Redesigning a minibinder for an ImmA/IrrE family metallo-endopeptidase

The target is an ImmA/IrrE family metallo-endopeptidase: MNELNQVLDFFREIGISYQLEPLPASGFLPGVLIKNGALLIDPEQLSYPGDLLHEAGHIAVVPSAKRHLLNDNVNESANQGPAEEMAAIAWSWAALQHLKLPPQFLFHPAGYKGGSDSYIEAFTTGGGFGHPMLSWYGMCHPAGTEAGYPQMQLWLRP

The starting minibinder is: NRHLEILEHFRPFLSPEMADALEAYIRQSGGNRLYVFPYEDKDGNEVPVPIAAKSEADARKLFRAFADLLDAR

A model of the two together, with the target as the first chain:
Amino acid sequence: MNELNQVLDFFREIGISYQLEPLPASGFLPGVLIKNGALLIDPEQLSYPGDLLHEAGHIAVVPSAKRHLLNDNVNESANQGPAEEMAAIAWSWAALQHLKLPPQFLFHPAGYKGGSDSYIEAFTTGGGFGHPMLSWYGMCHPAGTEAGYPQMQLWLRP
Amino acid sequence: NRHLEILEHFRPFLSPEMADALEAYIRQSGGNRLYVFPYEDKDGNEVPVPIAAKSEADARKLFRAFADLLDAR
């Protein structure tokens, strides 16, 4: 509960739009979806609030001019390929670090096709993937430099 | 560094900004090695997935988890 409020406060601070409302049941990602560049969130269905960080990452890495076009649908990923998925995951890790939440909040055991421990190991040891994209988008300094990833300079891609 | 040599091979095909970001990624890896795995998307295109990890086994495990996630989305 406190973690959910912490995440929602963060979204308000950085400018990610969301609305709390009942959602239809979904087998893929219960309790959250993206509609017109905003998060629709059903707290009653949301078992893992860390999933909000991952979905927010998809919104955050879309260029500002195209962000309003981003939608999830029940049967497919909206408008994003493997590179954007890598960037969204790297963004979600940076958000997790900023909020000082435990790694399992984001990479929880019921998600990531059973690979959560591998994501945690990779990102906690300075490995993983995706943050070179964030640097290329102008959202952070390169990792390993002063004030570099996972510290963010911009939370939303210009 | 072997990873930096691999980057130099691909550098002519990258923007300067992307090359700098990948170089910083390699340097940030803290002794990790860079492993590149092919992922076949839904259209049959082969997309390279670069992963930094301590071993090929670790990188392959993360790649499999990531590929499974992509297949589900």

All structures and outcomes here are computed predictions, and none has been measured in the lab.

The first design changes the binder's Gln28 to Arg and Leu70 to Val. Gln28 grazes target Ala143 and Gly144, while Leu70, in the third helix, rests on target Pro82 and Glu85. For this variant, the predicted strength of binding shrinks sharply. No reliable binding position emerges, perhaps because valine is shorter and less suited to a helix.

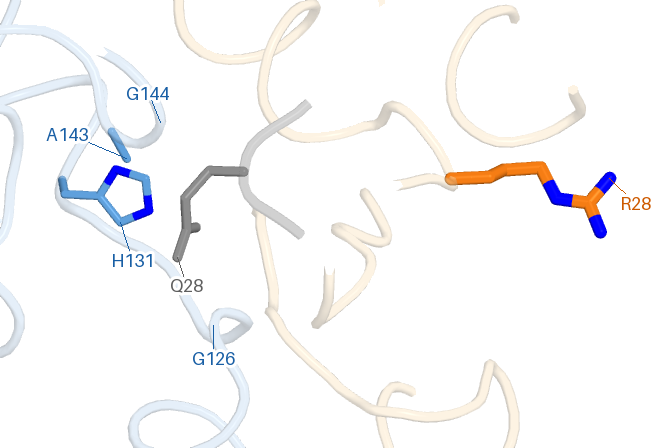
Gln28 to Arg near target Ala143 and Gly144, with the old side chain gray, the new one orange and target residues blue. Throughout, dashed lines are the polar contacts of just the one model drawn; the discussion ignores those that don't recur across predictions.

Back on the starting binder, Asp68 goes to Tyr and Leu70 to Lys. Asp68 lies against target Lys113, and Leu70 against Pro82 and Glu85. The modelled interaction suffers badly. The binder's placement is uncertain, so any attraction between lysine and target Glu85 seems insufficient.

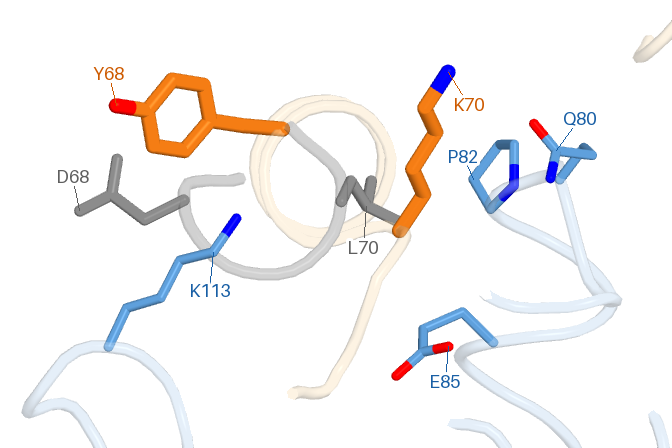
Leu70 to Lys and Asp68 to Tyr, with target Pro82, Glu85 and Lys113.

Next come Met18 to Val, Val49 to Tyr and Leu62 to Asn. On the target, Met18 touches Met133 and Trp136, Val49 brushes Met86, and Leu62 meets Ser118, Tyr119 and Phe129. In the prediction, this mutant looks like a step backward. It has no dependable docking position, and a polar asparagine facing aromatic rings may be one reason.

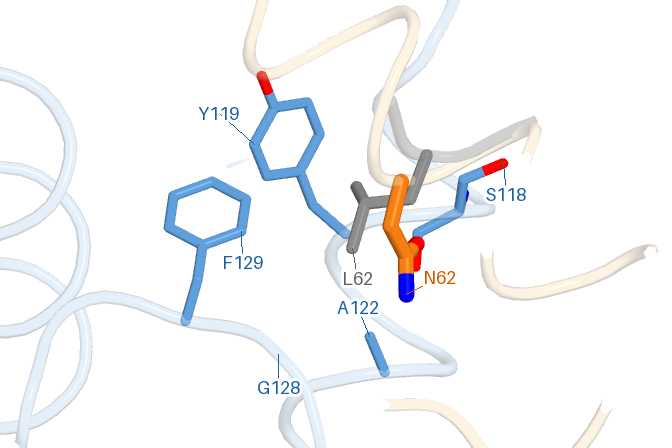
Leu62 to Asn, with target Ser118, Tyr119 and Phe129.

Another design pairs Pro48 to Gly with Leu70 to Phe. Pro48 skims target Met86, and Leu70 sits on Pro82 and Glu85. The predicted consequence is greatly weakened binding, with no clear docking position. Smaller, charged and larger replacements for Leu70 have all fared poorly, which suggests leucine fits well, though each came with another substitution.

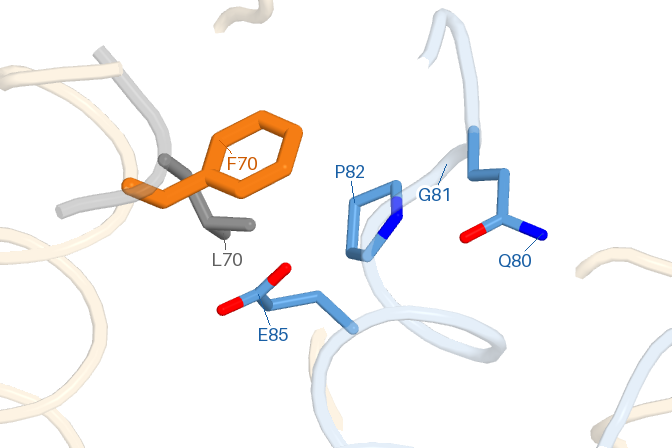
Leu70 to Phe, with target Pro82 and Glu85.

Gln28 to Ser alters the second helix where it grazes target Ala143 and Gly144. When you put it into the binder, predicted affinity rises, making this the best design so far. Serine keeps only a light touch on Ala143. A small side chain may sit more easily beside this target loop, though the contacts offer little explanation.

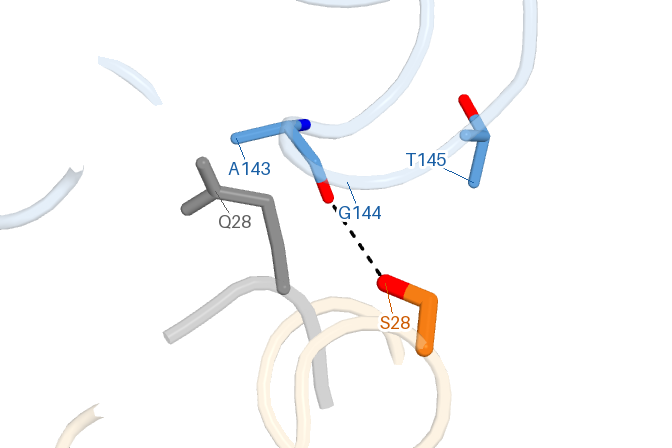
Gln28 to Ser, with target Ala143, Gly144 and Thr145.

With Ser28 carried forward, Ile51 to Met changes a residue in the second strand that leans on target Phe129. The computed strength of binding shrinks. Methionine still reaches Phe129, and binder Phe66 even gains target Pro82. The likely cost is trading a branched side chain that favors strands for a more flexible one.

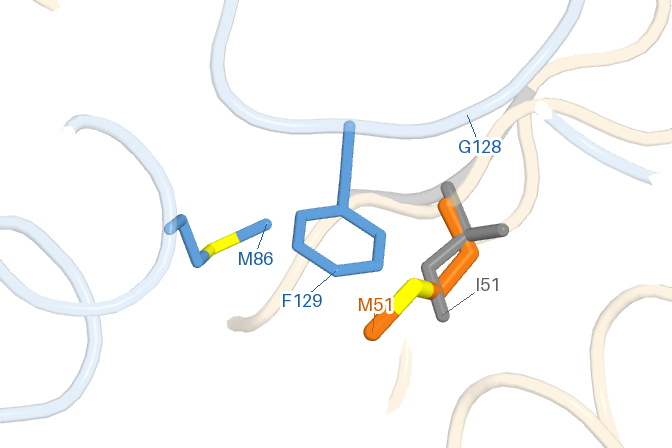
Ile51 to Met, with target Met86, Gly128 and Phe129.

The next design combines Leu22 to His, Asp41 to Glu and Ile51 to Glu. Leu22 touches target Pro132, Ile51 touches Phe129, and Asp41 has no regular partner. The predicted interaction suffers severely. No convincing complex forms, plausibly because two nonpolar contacts now fall to polar side chains.

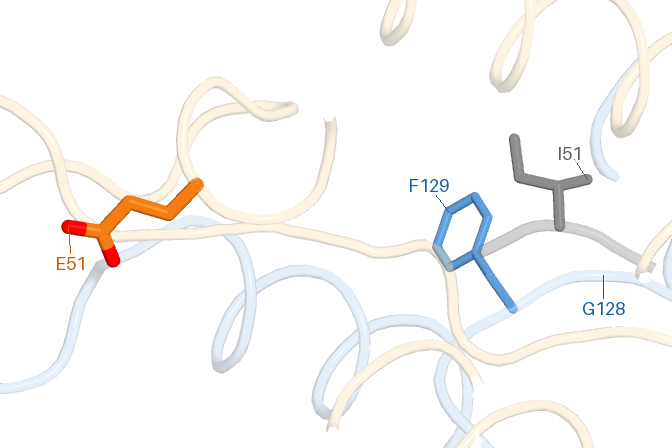
Ile51 to Glu, with target Gly128 and Phe129.

Glu17 to Asp comes with Phe66 to Tyr. Glu17 rests on target Trp136, while Phe66 nestles among Glu85, Met86, Ile89 and Phe129. As modelled, this mutant looks like a big step backward, and its placement is unresolved. The largely nonpolar pocket may not accept tyrosine's hydroxyl, although shortening Glu17 could also matter.

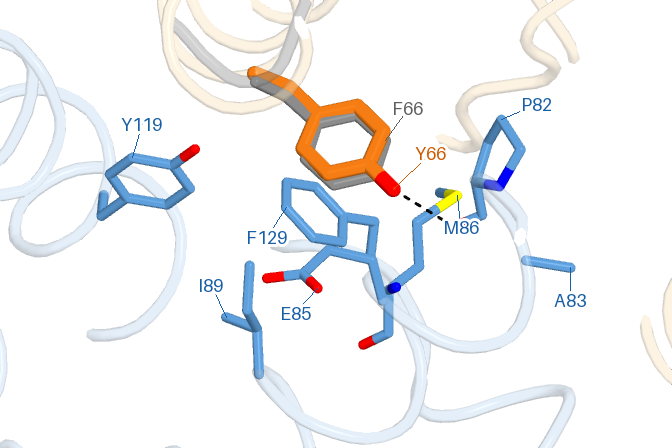
Phe66 to Tyr, with target Glu85, Met86, Ile89 and Phe129.

Now Asn32 goes to Phe, Ala52 to Phe and Lys61 to Arg. Asn32 hydrogen-bonds to the backbone of target Gly126, Ala52 touches Gly127 and shares a backbone hydrogen bond with Gly128, and Lys61 brushes Ser118. The predicted consequence is strengthened binding, and all three are kept.

Phe32 lies across target Thr125, Gly126 and Gly127, where the glycines probably leave room for a flat ring, and Phe52 retains the backbone bond. Salt bridges form from Arg61 to target Glu121 and from binder Glu17 to target Arg157. No single substitution can claim the gain.

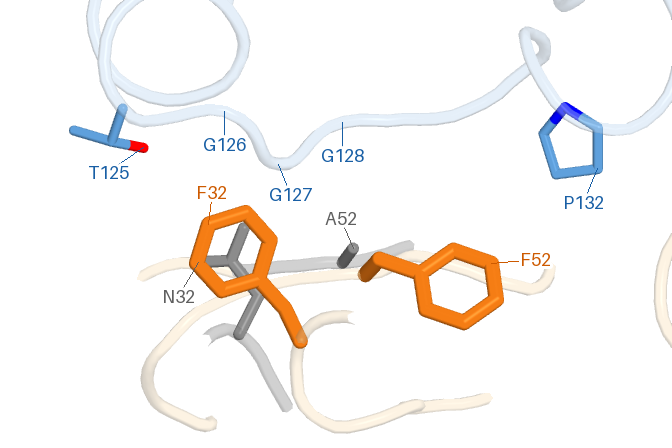
Asn32 to Phe and Ala52 to Phe, with target Thr125 through Gly128.

Val49 to Pro and Asp58 to Arg follow. Val49 sits against target Met86, and Asp58 is near Glu121, another negative charge. With these in the binder, predicted affinity falls. Arg58 forms a salt bridge with Glu121 and Pro49 keeps Met86, but binder Ile51 loses target Phe129. Proline may distort the strand enough to outweigh the better charge pairing.

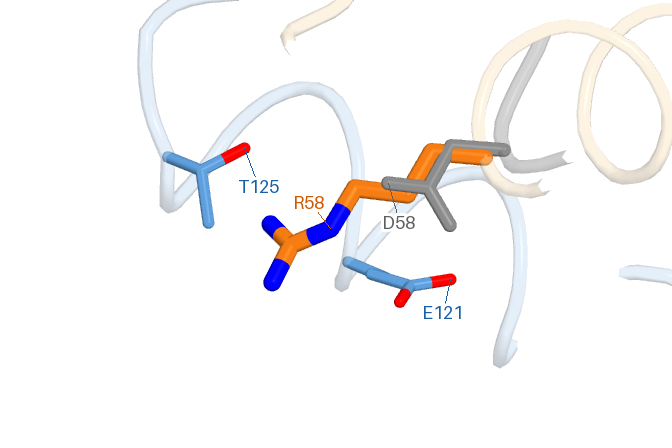
Asp58 to Arg, with target Glu121 and Thr125.

Another design changes Asp58, beside target Glu121, to Ser, and Leu62 to His. Leu62 currently contacts target Tyr119, Ala122, Gly128 and Phe129. The expected strength of binding shrinks. Histidine instead hydrogen-bonds to target Ser118 and touches Glu121 and Ala122, while binder Phe52 loses its bond to Gly128. New polar contacts seem a poor trade for leucine's nonpolar fit.

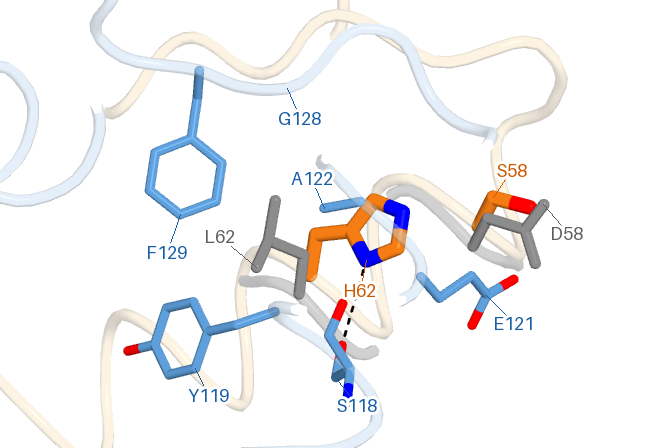
Leu62 to His and Asp58 to Ser, with target Ser118, Glu121 and Phe129.

Ser29 to Gly and Glu46 to Ser involve little contact: Ser29 skims target Ala143, and Glu46 has no stable partner. The modelled interaction benefits, and both join the best design so far. Neither new residue holds on to the target, so the contacts do not explain the gain.

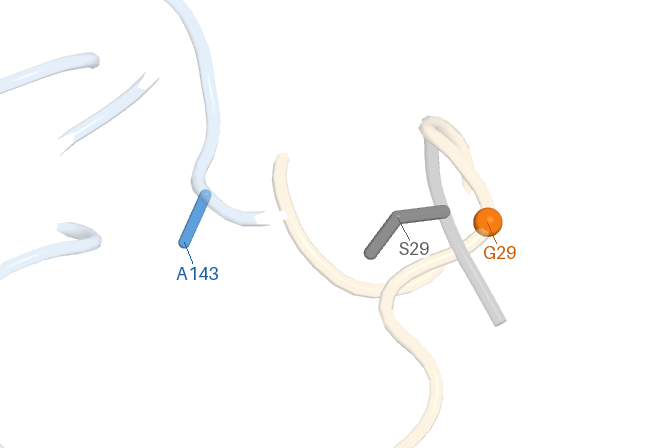
Ser29 to Gly, with target Ala143.

Next are Met18 to Lys, Leu62 to Tyr and Leu69 to Tyr. Met18 touches target Ala83 and Met133, Leu62 the patch around Tyr119 and Phe129, and Leu69 meets Tyr112. Computationally, this mutant looks like a major setback. Tyr69 adds target His54 and Glu85, but Lys18 loses Ala83, and Tyr62 leaves the aromatic rings for Ser118 and Glu121. The binder's backbone bonds to target Tyr119 also vanish, suggesting that a bulky Tyr62 displaces the third helix.

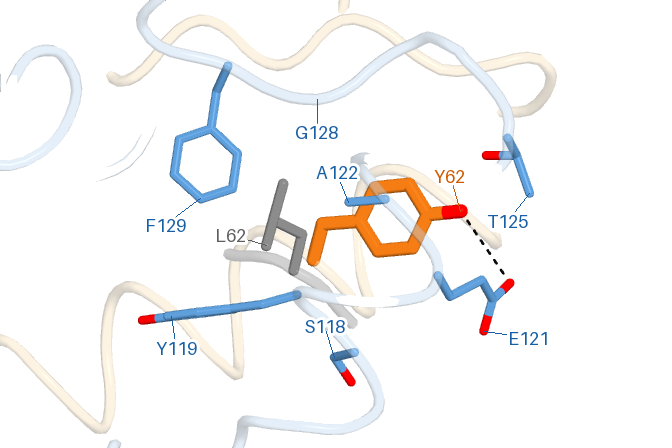
Leu62 to Tyr, with target Ser118, Tyr119, Glu121 and Phe129.

Ala21 to Leu, Tyr25 to Phe and Phe32 to Gly come together. On the target, Ala21 meets Pro132, Met133 and Trp136, Tyr25 meets His131, Pro132 and Ala143, and Phe32 covers Gly126 and Gly127. The computed consequence is weakened binding. Leu21 loses Met133, Phe25 loses Pro132, Gly32 makes no lasting contact, and binder Glu17's bridge to target Arg157 breaks. Crowding at 21 and the missing ring at 32 may both contribute.

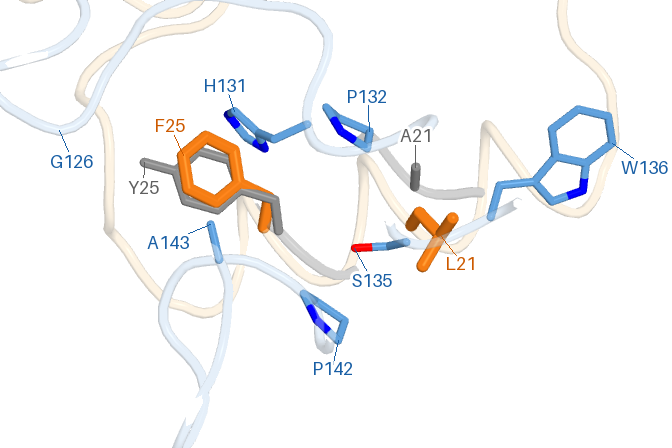
Ala21 to Leu and Tyr25 to Phe, with target His131, Pro132 and Trp136.

His9 to Lys changes a first-helix residue with no regular target contact. When it goes into the binder, predicted affinity falls. Lysine finds no partner either, and binder Phe66 loses its backbone bond to target Tyr119. The contacts do not reveal how the two are linked.

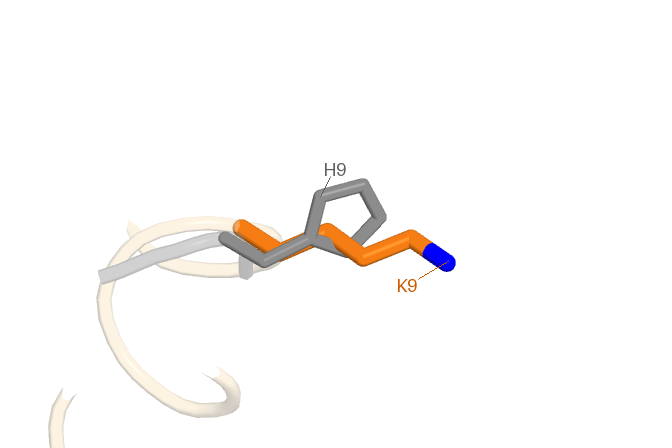
His9 to Lys, with no target residue near enough to draw.

Now Pro48 goes to Val, Phe63 to Tyr and Leu69 to Phe. Only Leu69 consistently touches the target, at Tyr112. The predicted strength of binding grows, and all three carry forward. Phe69 spans target His54, Glu85 and Tyr112, and binder Tyr25 gains contacts with Pro142 and Ala143, though Arg61 loses its salt bridge. The ring at 69 probably fills its site better, but valine might also steady the strand.

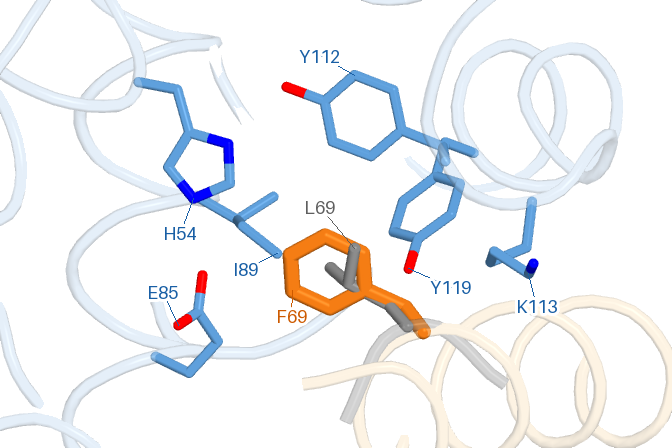
Leu69 to Phe, with target His54, Glu85 and Tyr112.

His3 to Asn is paired with Met18 to Glu. His3 has no steady partner, while Met18 lies against target Ala83 and Met133. The predicted interaction benefits, giving a new best design so far. Glu18 keeps both contacts, presumably through the carbons of its side chain. Binder Arg61 regains target Glu121 and Glu17 picks up Trp136, but which substitution helps is unclear.

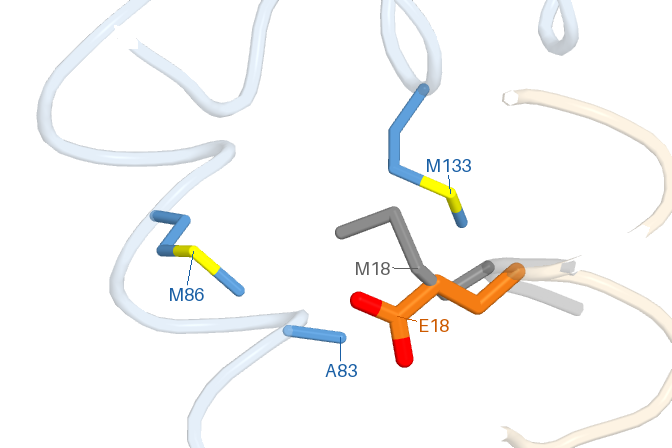
Met18 to Glu, with target Ala83, Met86 and Met133.

Another design changes Glu17 to Val, Phe32 to Leu and Arg61 to Lys. Glu17 contacts target Met133, Trp136 and Arg157, Phe32 covers Gly126 and Gly127, and Arg61 pairs with Glu121. Honestly, the prediction looks like a wash, and the substitutions are not kept. Lys61 preserves its salt bridge, while Val17 and Leu32 only brush the target, so the fuller contacts at 17 and 32 may be dispensable.

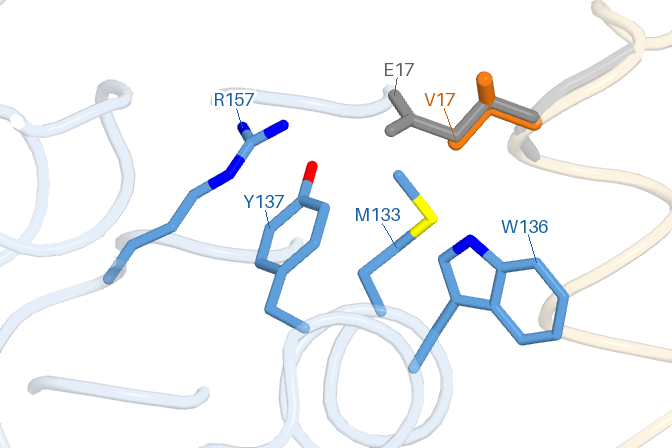
Glu17 to Val, with target Met133, Trp136 and Arg157.

Ala21 to Leu comes with Val49 to Met. Ala21 sits against target Met133 and Trp136, and Val49 grazes Met86. With this pair in the binder, predicted affinity falls steeply. Leu21 keeps only Trp136 and Met49 skims target Pro82, while binder Glu17 loses Met133 and Arg157, and Glu18 loses Ala83. As in the earlier Leu21 design, extra bulk may push the second helix out of place.

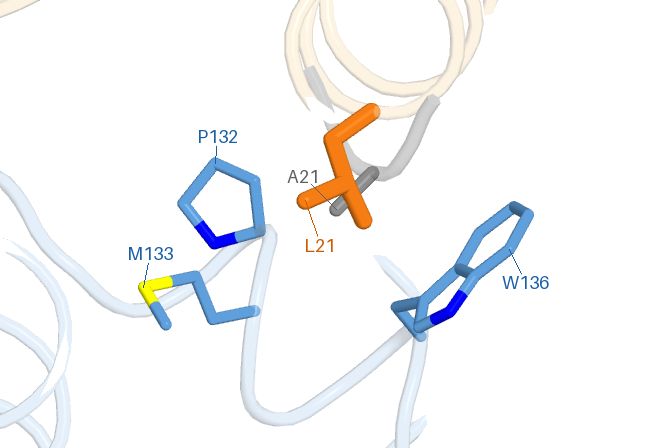
Ala21 to Leu, with target Pro132, Met133 and Trp136.

The best design overall is the one that added His3 to Asn and Met18 to Glu, and it is predicted to bind far better than the start. It also carries Ser28, Gly29, Phe32, Ser46, Val48, Phe52, Arg61, Tyr63 and Phe69.

Its sequence is: NRNLEILEHFRPFLSPEEADALEAYIRSGGGFRLYVFPYEDKDGNSVVVPIFAKSEADARRLYRAFADFLDAR

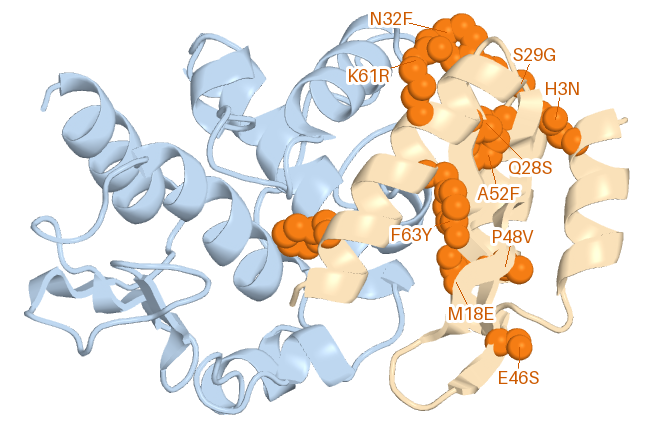
The final complex, with the target pale blue, the binder pale orange and side chains that differ from the start as orange spheres.

For this target, the predictions favor a nonpolar face on the binder's third helix: Leu62 against target Tyr119 and Phe129, Phe66 among Met86, Ile89 and Phe129, Phe69 between His54 and Tyr112, and Leu70 beside Glu85. Positive side chains at binder positions 61 and 73 complement target Glu121 and Glu85. The second strand does best with a branched Ile51 on target Phe129 and a backbone bond from position 52 to Gly128.

On the second helix, they favor a small Ala21 against target Met133 and Trp136, Tyr25 over His131 and Pro132, and a short Ser28 by the loop holding Ala143. Binder position 18 accepts glutamate, and position 32 suits a nonpolar side chain near target Gly126 and Gly127. The changes to avoid appear to be bulk at 21, polar or larger residues at 62, a hydroxyl at 66, and replacing Ile51 or Leu70, though most of these were only tested alongside other substitutions.